Client: The target is a DUF1871 family protein from Nocardioides, with this sequence: MTVQHESTDVIEVRHMLSDWDPLGYYAANGIYPDEYEPLIQPILTRLSHTTKRDDIVAYLDHELHDHFGKYPDETLVVEFADRLLHWYAERG

The starting design is a 66-residue minibinder: MTIKEYLRSMSLEELDRFLADPRAQERVAEYFYAQSDESPEEIYLELIDAASYYRGALRRLRRAQQ

Backbone model:
């Protein structure tokens, strides 16, 4: 069985999500959480379609609410969305 | 058949290949778009969101078995 290679973009978004850690899993457990993995490709897809921060914020809010039952401070979500947009504009 | 039903049969490796292949994504999205009143963009995002969710779930399951 051959090992699947992840793109640099996927690796970087995973790191950004882990650093952000909006659910506090890493801070509470000291373990990199698999719970953020489902967000990676949807984030990248949206970044490839838009430069509007509100589109990224809407996705993140929806996922945190619907899948994790959390209502993070809107300022933190907006700041992370800005980080993603700035990273995406400079990647490659 | 729904997007979720289609994706549920895929292995982790198949989902990895699917998410790495924009042409495959577009072909599958077009199939579901032809059967829906939703816009092509809405169908495409729904497909990617669902595929990413199932891939994440299968990754967690595989790690729990190690």
């Amino acid at each position: 069985m051959t090992v699947q290679h992840e793109s640099t973009d996927v690796i970087e978004v995973r790191h950004m999500l882990s650093d952000w850690d909006p659910l506090g899993y890493y801070a509470a457990n000291g373990i990199y959480p698999d719970e953020y993995e489902p967000l990676i490709q949807p984030i990248l897809t949206r970044l490839s379609h838009t430069t509007k921060r509100d589109d990224i914020v809407a996705y993140l809010d929806h996922e945190l609410h619907d899948h994790f039952g959390k209502y993070p401070d809107e300022t933190l979500v907006v700041e992370f969305a800005d980080r993603l947009l700035h990273w995406y504009a400079e990647r490659g | 058949m729904t997007i979720k039903e289609y994706l549920r049969s895929m292995s982790l490796e198949e989902l990895d290949r699917f998410l790495a292949d924009p042409r495959a994504q577009e072909r599958v999205a077009e199939y579901f778009y032809a059967q829906s009143d939703e816009s092509p963009e809405e169908i495409y995002l729904e497909l990617i969101d669902a595929a990413s969710y199932y891939r994440g779930a299968l990754r967690r399951l595989r790690r729990a078995q190690q």

How does it sit on the target?

Consultant: It has no reliable placement, so there are no starting contacts to describe. All the structures and outcomes here are computed predictions, untested by experiment.

Client: The first mutant puts Y53->R in the binder's fourth helix. What happens?

Consultant: It is predicted to bind better and becomes the working design. Where the tyrosine version has no settled position, the arginine forms salt bridges with the target's E63 and D66 and rests against its H67. A long, positive side chain plausibly suits this acidic patch, though charge and shape could both contribute.

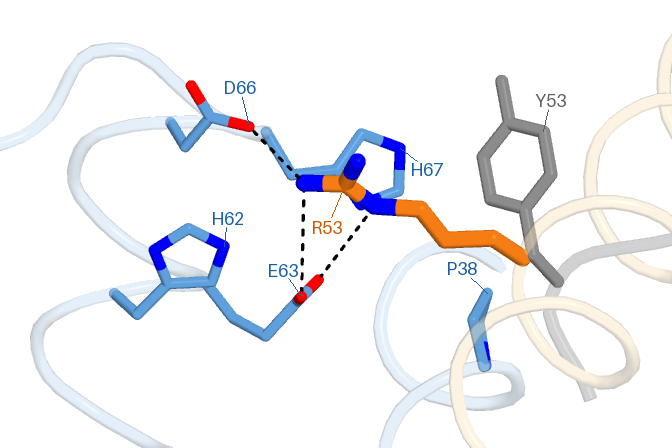
Y53->R with target residues P38, H62, E63, D66 and H67, showing the old side chain in gray, the new in orange and the target's residues in blue. Only one of the repeated predictions is pictured each time, with dashes for its possible hydrogen bonds; the discussion ignores those that don't recur across predictions.

Client: What about R59->Y/R60->H, farther along that helix?

Consultant: Predicted affinity falls, so both arginines stay. In the working design, R59 pairs with the target's D34, while R60 only grazes the target's E35 and H67. The mutant cannot be placed reliably. Removing positive charge near acidic residues may be the cause, but the two substitutions cannot be judged separately.

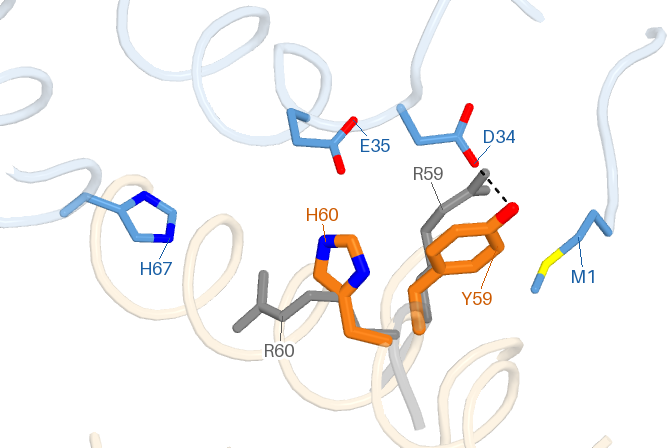
R59->Y/R60->H with target residues M1, D34, E35 and H67.

Client: And L45->Y, earlier in the same helix?

Consultant: This mutant outperforms the working design in silico and replaces it. Leucine lies against the target's T45 and R46; tyrosine keeps both and also reaches its H49. The longer aromatic side chain seems to cover more of this target helix, and the gain comes even though binder R53 loses its salt bridge to target D66.

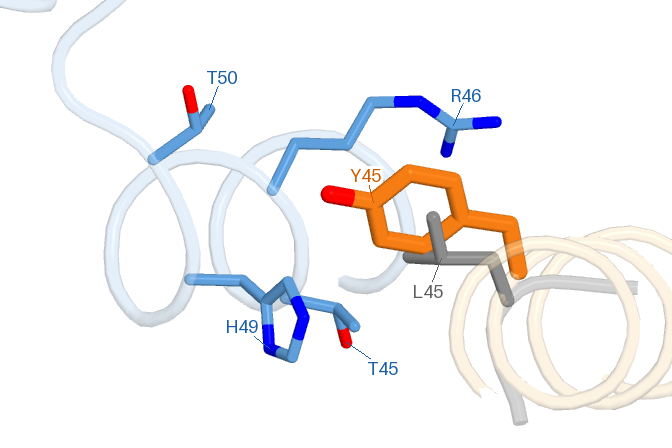
L45->Y with target residues T45, R46, H49 and T50.

Client: How does R63->K, near the binder's C-terminus, fare?

Consultant: Predicted binding is about the same, and the arginine is kept. Either side chain forms a salt bridge with D34 in a target loop, which suggests that a positive charge on a flexible arm is enough for this contact.

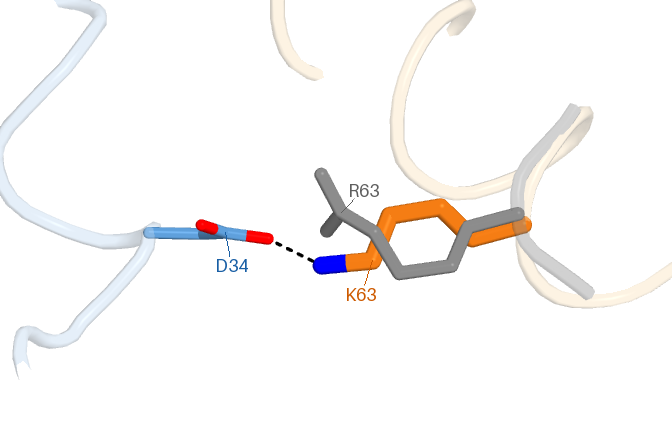
R63->K with target residue D34.

Client: What does Y45->E do?

Consultant: It is predicted to diminish binding sharply. Tyrosine spans the target's T45, R46 and H49, whereas the glutamate mutant has no dependable pose. An acid might look like a partner for the target's arginine, but it offers much less nonpolar surface and is costly to shield from water, which may explain the drop. Tyrosine stays.

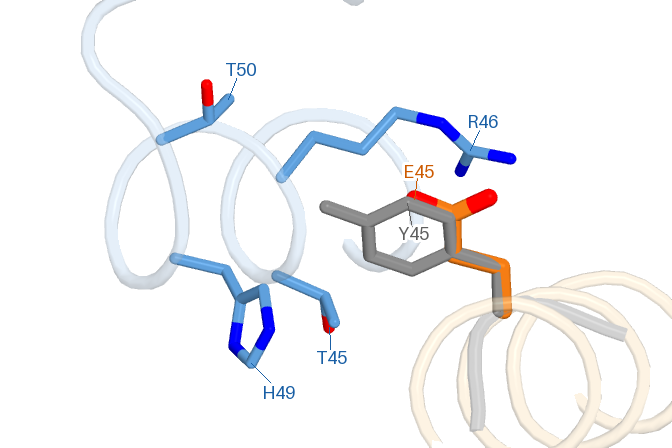
Y45->E laid onto the earlier design's pose, with target residues T45, R46, H49 and T50.

Client: And next door, Y44->M?

Consultant: That mutant is predicted to bind far worse and is set aside. The tyrosine leans on the target's T45, and with methionine the binder's placement becomes uncertain. A flexible chain may be a poor replacement for a broad, rigid ring, although one contact hardly explains so large a loss.

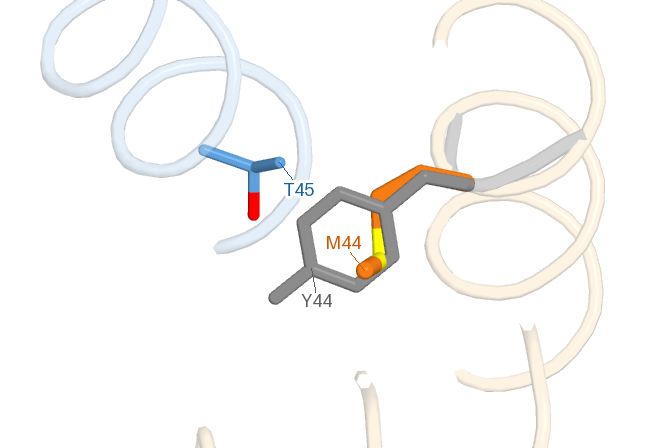
Y44->M superimposed on the earlier design's pose, with target residue T45.

Client: What comes of I48->W/D49->E, in the middle of the fourth helix?

Consultant: Predicted affinity falls steeply, and neither substitution is kept. Binder I48 nestles against the target's Q41, P42 and T45. Binder D49 touches target P42 and pairs with target R46, while lying near the like charge of target E63. The mutant has no clear docking position. Both replacements are larger and may crowd a close fit, but either could be responsible.

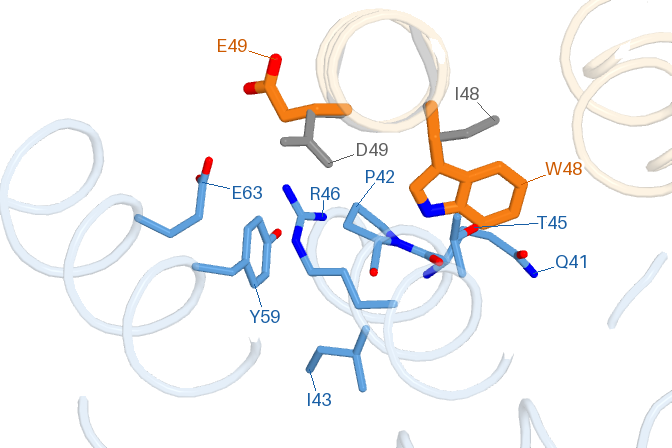
I48->W/D49->E laid onto the earlier design's pose, with target residues Q41, P42, I43, T45, R46, Y59 and E63.

Client: How about D16->E, in the second helix?

Consultant: It underperforms badly in silico, so the working design is unchanged. The aspartate makes no consistent contact with the target, yet lengthening it by one methylene group leaves the binder without a reliable placement. The contacts do not explain this.

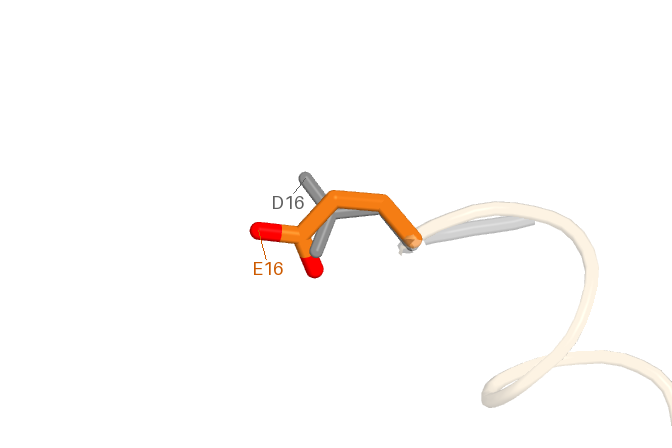
D16->E laid onto the earlier design's pose, with no target residue near enough to draw.

Client: Back in the fourth helix, what about G56->W?

Consultant: Predicted affinity rises greatly, making this the working design. Glycine only brushes the target's P38. Tryptophan lies against the target's D34, E35 and P38 and hydrogen-bonds to the backbone of that aspartate. Nearby, binder R60 gains salt bridges to target D34 and E35, while binder R59 loses its bridge to D34. The large ring probably fills space that glycine leaves empty, and replacing glycine may also steady the helix.

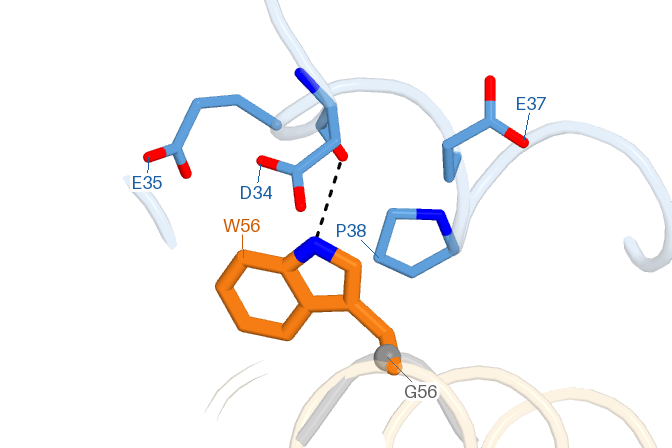
G56->W with target residues D34, E35, E37 and P38.

Client: And S52->G, one turn away?

Consultant: The mutant is predicted to bind much worse, so serine remains. Its small side chain fits against the target's P38 and P42, and without it no trustworthy pose emerges. Glycine likely removes that close packing while loosening the middle of the helix.

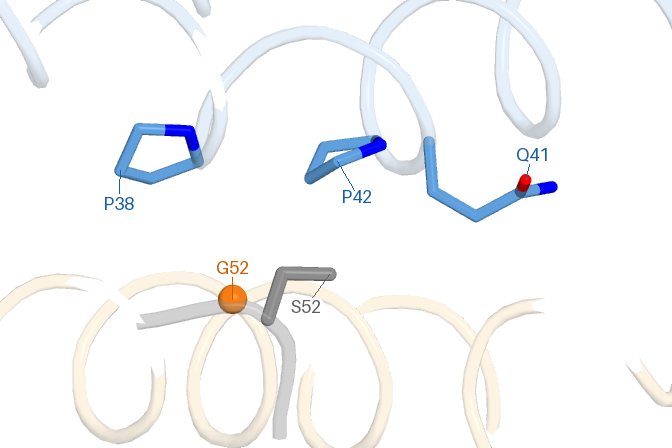
S52->G with target residues P38, Q41 and P42.

Client: What happens with E13->L/R53->M?

Consultant: Predicted affinity hardly moves, and the pair is not carried forward. Position 13, in the binder's second helix, has no lasting target contact with either residue. Methionine at 53 gives up the salt bridge to target E63 but preserves arginine's packing against target P38 and H67. Binder W56 also trades packing on target D34 for H67. The salt bridge therefore looks dispensable in this setting, though the other substitution could mask a cost.

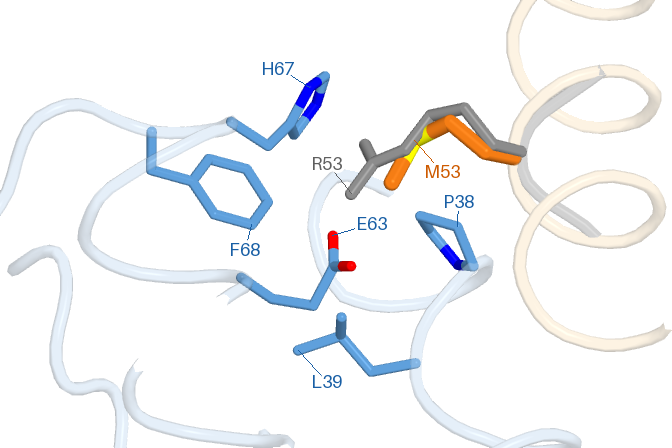
R53->M with target residues P38, L39, E63, H67 and F68.

Client: How does I48->M do?

Consultant: It underperforms by a wide margin in silico and is dropped. Isoleucine's contacts with the target's Q41, P42 and T45 give way to an uncertain placement. Since methionine is also hydrophobic, the site seems to favor isoleucine's compact, branched shape, a reading consistent with the earlier mutant carrying tryptophan here.

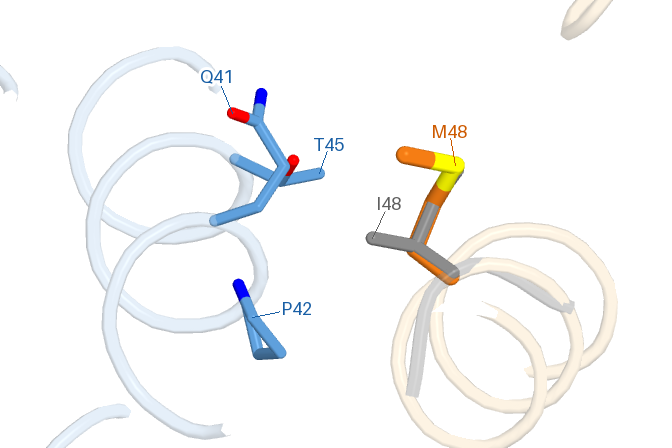
I48->M superimposed on the earlier design's pose, with target residues Q41, P42 and T45.

Client: What about D16->E/Y33->A, in the second and third helices?

Consultant: Together they are predicted to boost binding, and both enter the working design. Neither position holds a steady target contact before or after, and binder W56 loses its packing against target D34, so the interface offers no explanation. D16->E alone does very poorly in the earlier design, but that one lacks the binder's W56, so the gain cannot be assigned to Y33->A.

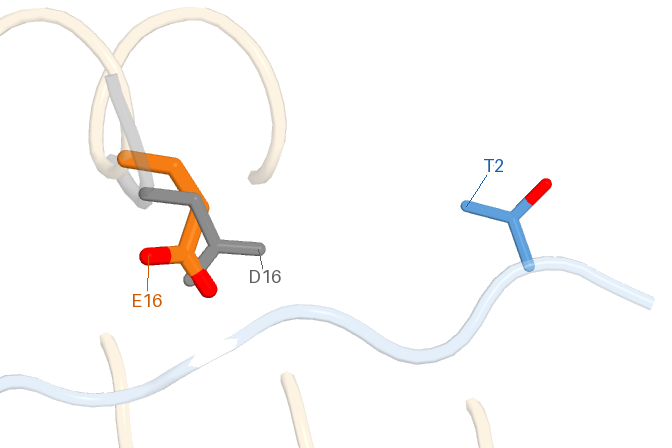
D16->E with target residue T2.

Client: And P22->E, in the third helix?

Consultant: Predicted binding is essentially unchanged, and proline stays. Neither residue engages the target consistently, which may be why such a marked change in charge and backbone flexibility is tolerated.

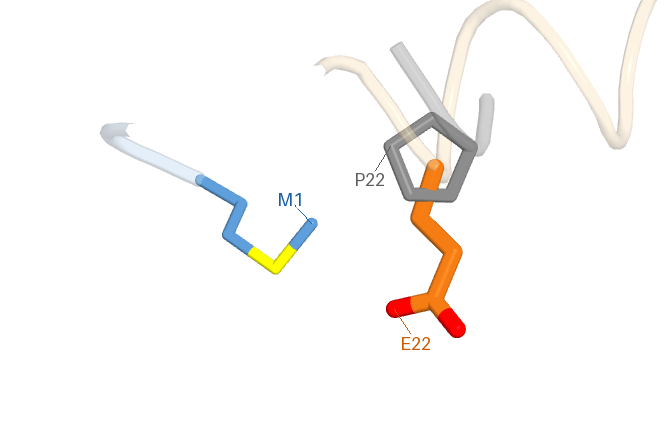
P22->E with target residue M1.

Client: What is the result of Y45->W?

Consultant: It is predicted to bind worse, so tyrosine is retained. Tryptophan touches the same target residues, T45, R46 and H49, but neighboring contacts shift. Binder I48 loses target Q41, and binder D49 loses target P42 while approaching the negative charge of target E63. New contacts do appear, a hydrogen bond from binder S52 to the backbone of target P38 and packing between binder W56 and target E37. On balance, the bulkier ring may nudge the helix into a poorer fit.

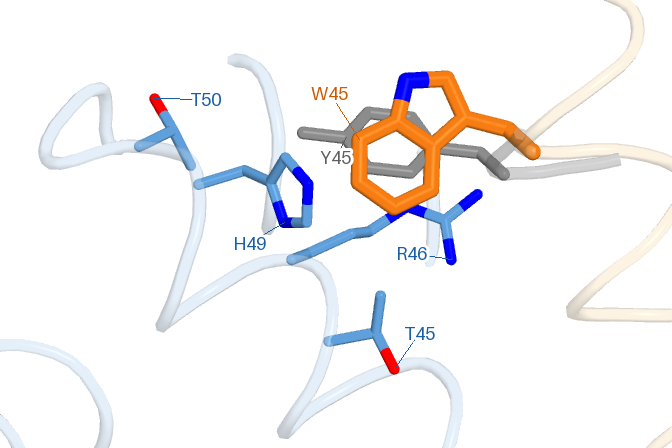
Y45->W with target residues T45, R46, H49 and T50.

Client: How about E41->I, near the start of the fourth helix?

Consultant: Predicted affinity rises, and this becomes the working design. Glutamate scarcely reaches the target's H49, whereas isoleucine packs against it, plausibly offering the ring a better nonpolar surface. Binder W56 also regains its packing against target D34, although binder D49 now sits near the like charge of target E63.

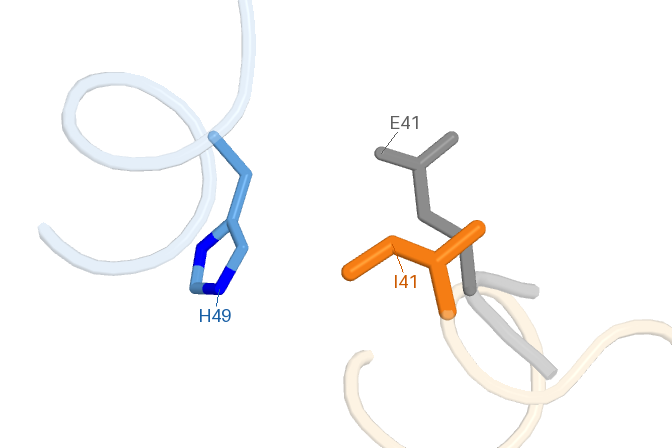
E41->I with target residue H49.

Client: What does L19->Q do in the second helix?

Consultant: This substitution is predicted to diminish binding and is not kept. Leucine rests against the target's Q41 and hydrogen-bonds to it through its own backbone, while glutamine makes only glancing contact. Elsewhere, binder Y45 loses target H49, binder R53 loses target P38, and binder W56 loses its hydrogen bond to the backbone of target D34, although the binder's S52, W56 and R60 pick up other contacts. Leucine may act as a side support that keeps the fourth helix aligned.

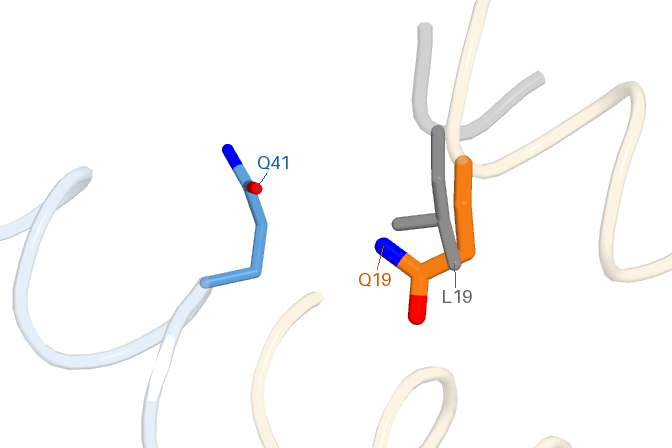
L19->Q with target residue Q41.

Client: And L19->F/Y45->L?

Consultant: Predicted affinity falls a long way, and the working design stands. Phenylalanine fails to keep the contact with target Q41, and leucine at 45 holds the target's T45 and R46 but misses its H49. Binder R53 loses its packing against target P38 and its hydrogen bond to target H67, while binder W56 gains contact with that histidine but loses a hydrogen bond to target D34. Both substitutions plausibly hurt, in unknown shares.

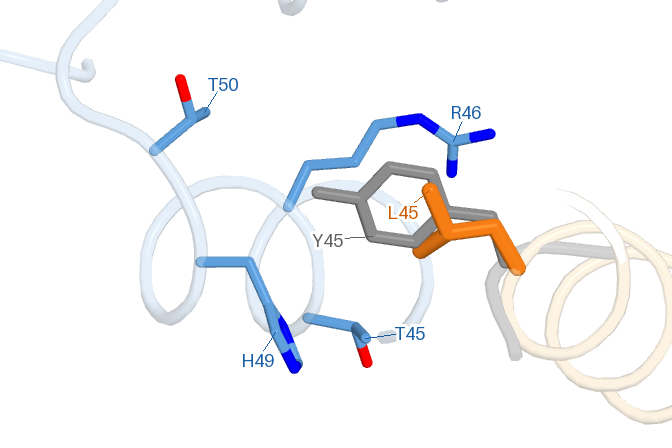
Y45->L with target residues T45, R46, H49 and T50.

Client: Which design comes out best overall?

Consultant: The one carrying D16->E/Y33->A/E41->I/L45->Y/Y53->R/G56->W. It has a confidently modelled interface and is predicted to bind far better than the start. Its sequence is: MTIKEYLRSMSLEELERFLADPRAQERVAEYFAAQSDESPIEIYYELIDAASRYRWALRRLRRAQQ

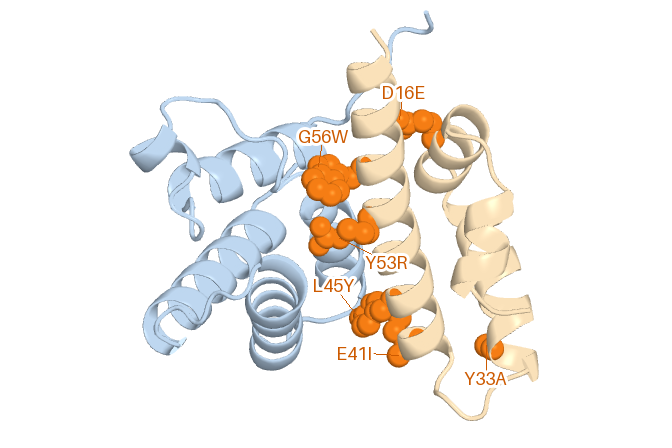
The whole final complex, with the target in pale blue, the binder in pale orange and side chains that differ from the start as orange spheres.

Client: So what does this target want from a binder?

Consultant: The predictions favor an interface carried by the binder's fourth helix, with its L19 supporting from the side at target Q41. At one end, the binder's nonpolar I41 and aromatic Y44 and Y45 cover the target patch of T45, R46 and H49. In the middle, the binder's branched I48 and small S52 fit around target P42, while binder D49 pairs with target R46 and binder R55 hydrogen-bonds to target Q41.

Farther along, they favor a long side chain at binder position 53 against target P38 and H67, perhaps with no need for charge, and tryptophan at 56 against target D34 and P38. Positive residues at binder positions 60 and 63 complement the target's acidic loop, with lysine serving about as well as arginine at 63.

On the binder, the predictions argue against glycine at 52 or 56, methionine at 44 or 48, glutamine at 19, and replacing the arginines at 59 and 60 together. At 45, tyrosine is favored over leucine, tryptophan and glutamate. Extra bulk appears to help where it reaches uncovered target surface, and is best avoided where the fit is already close.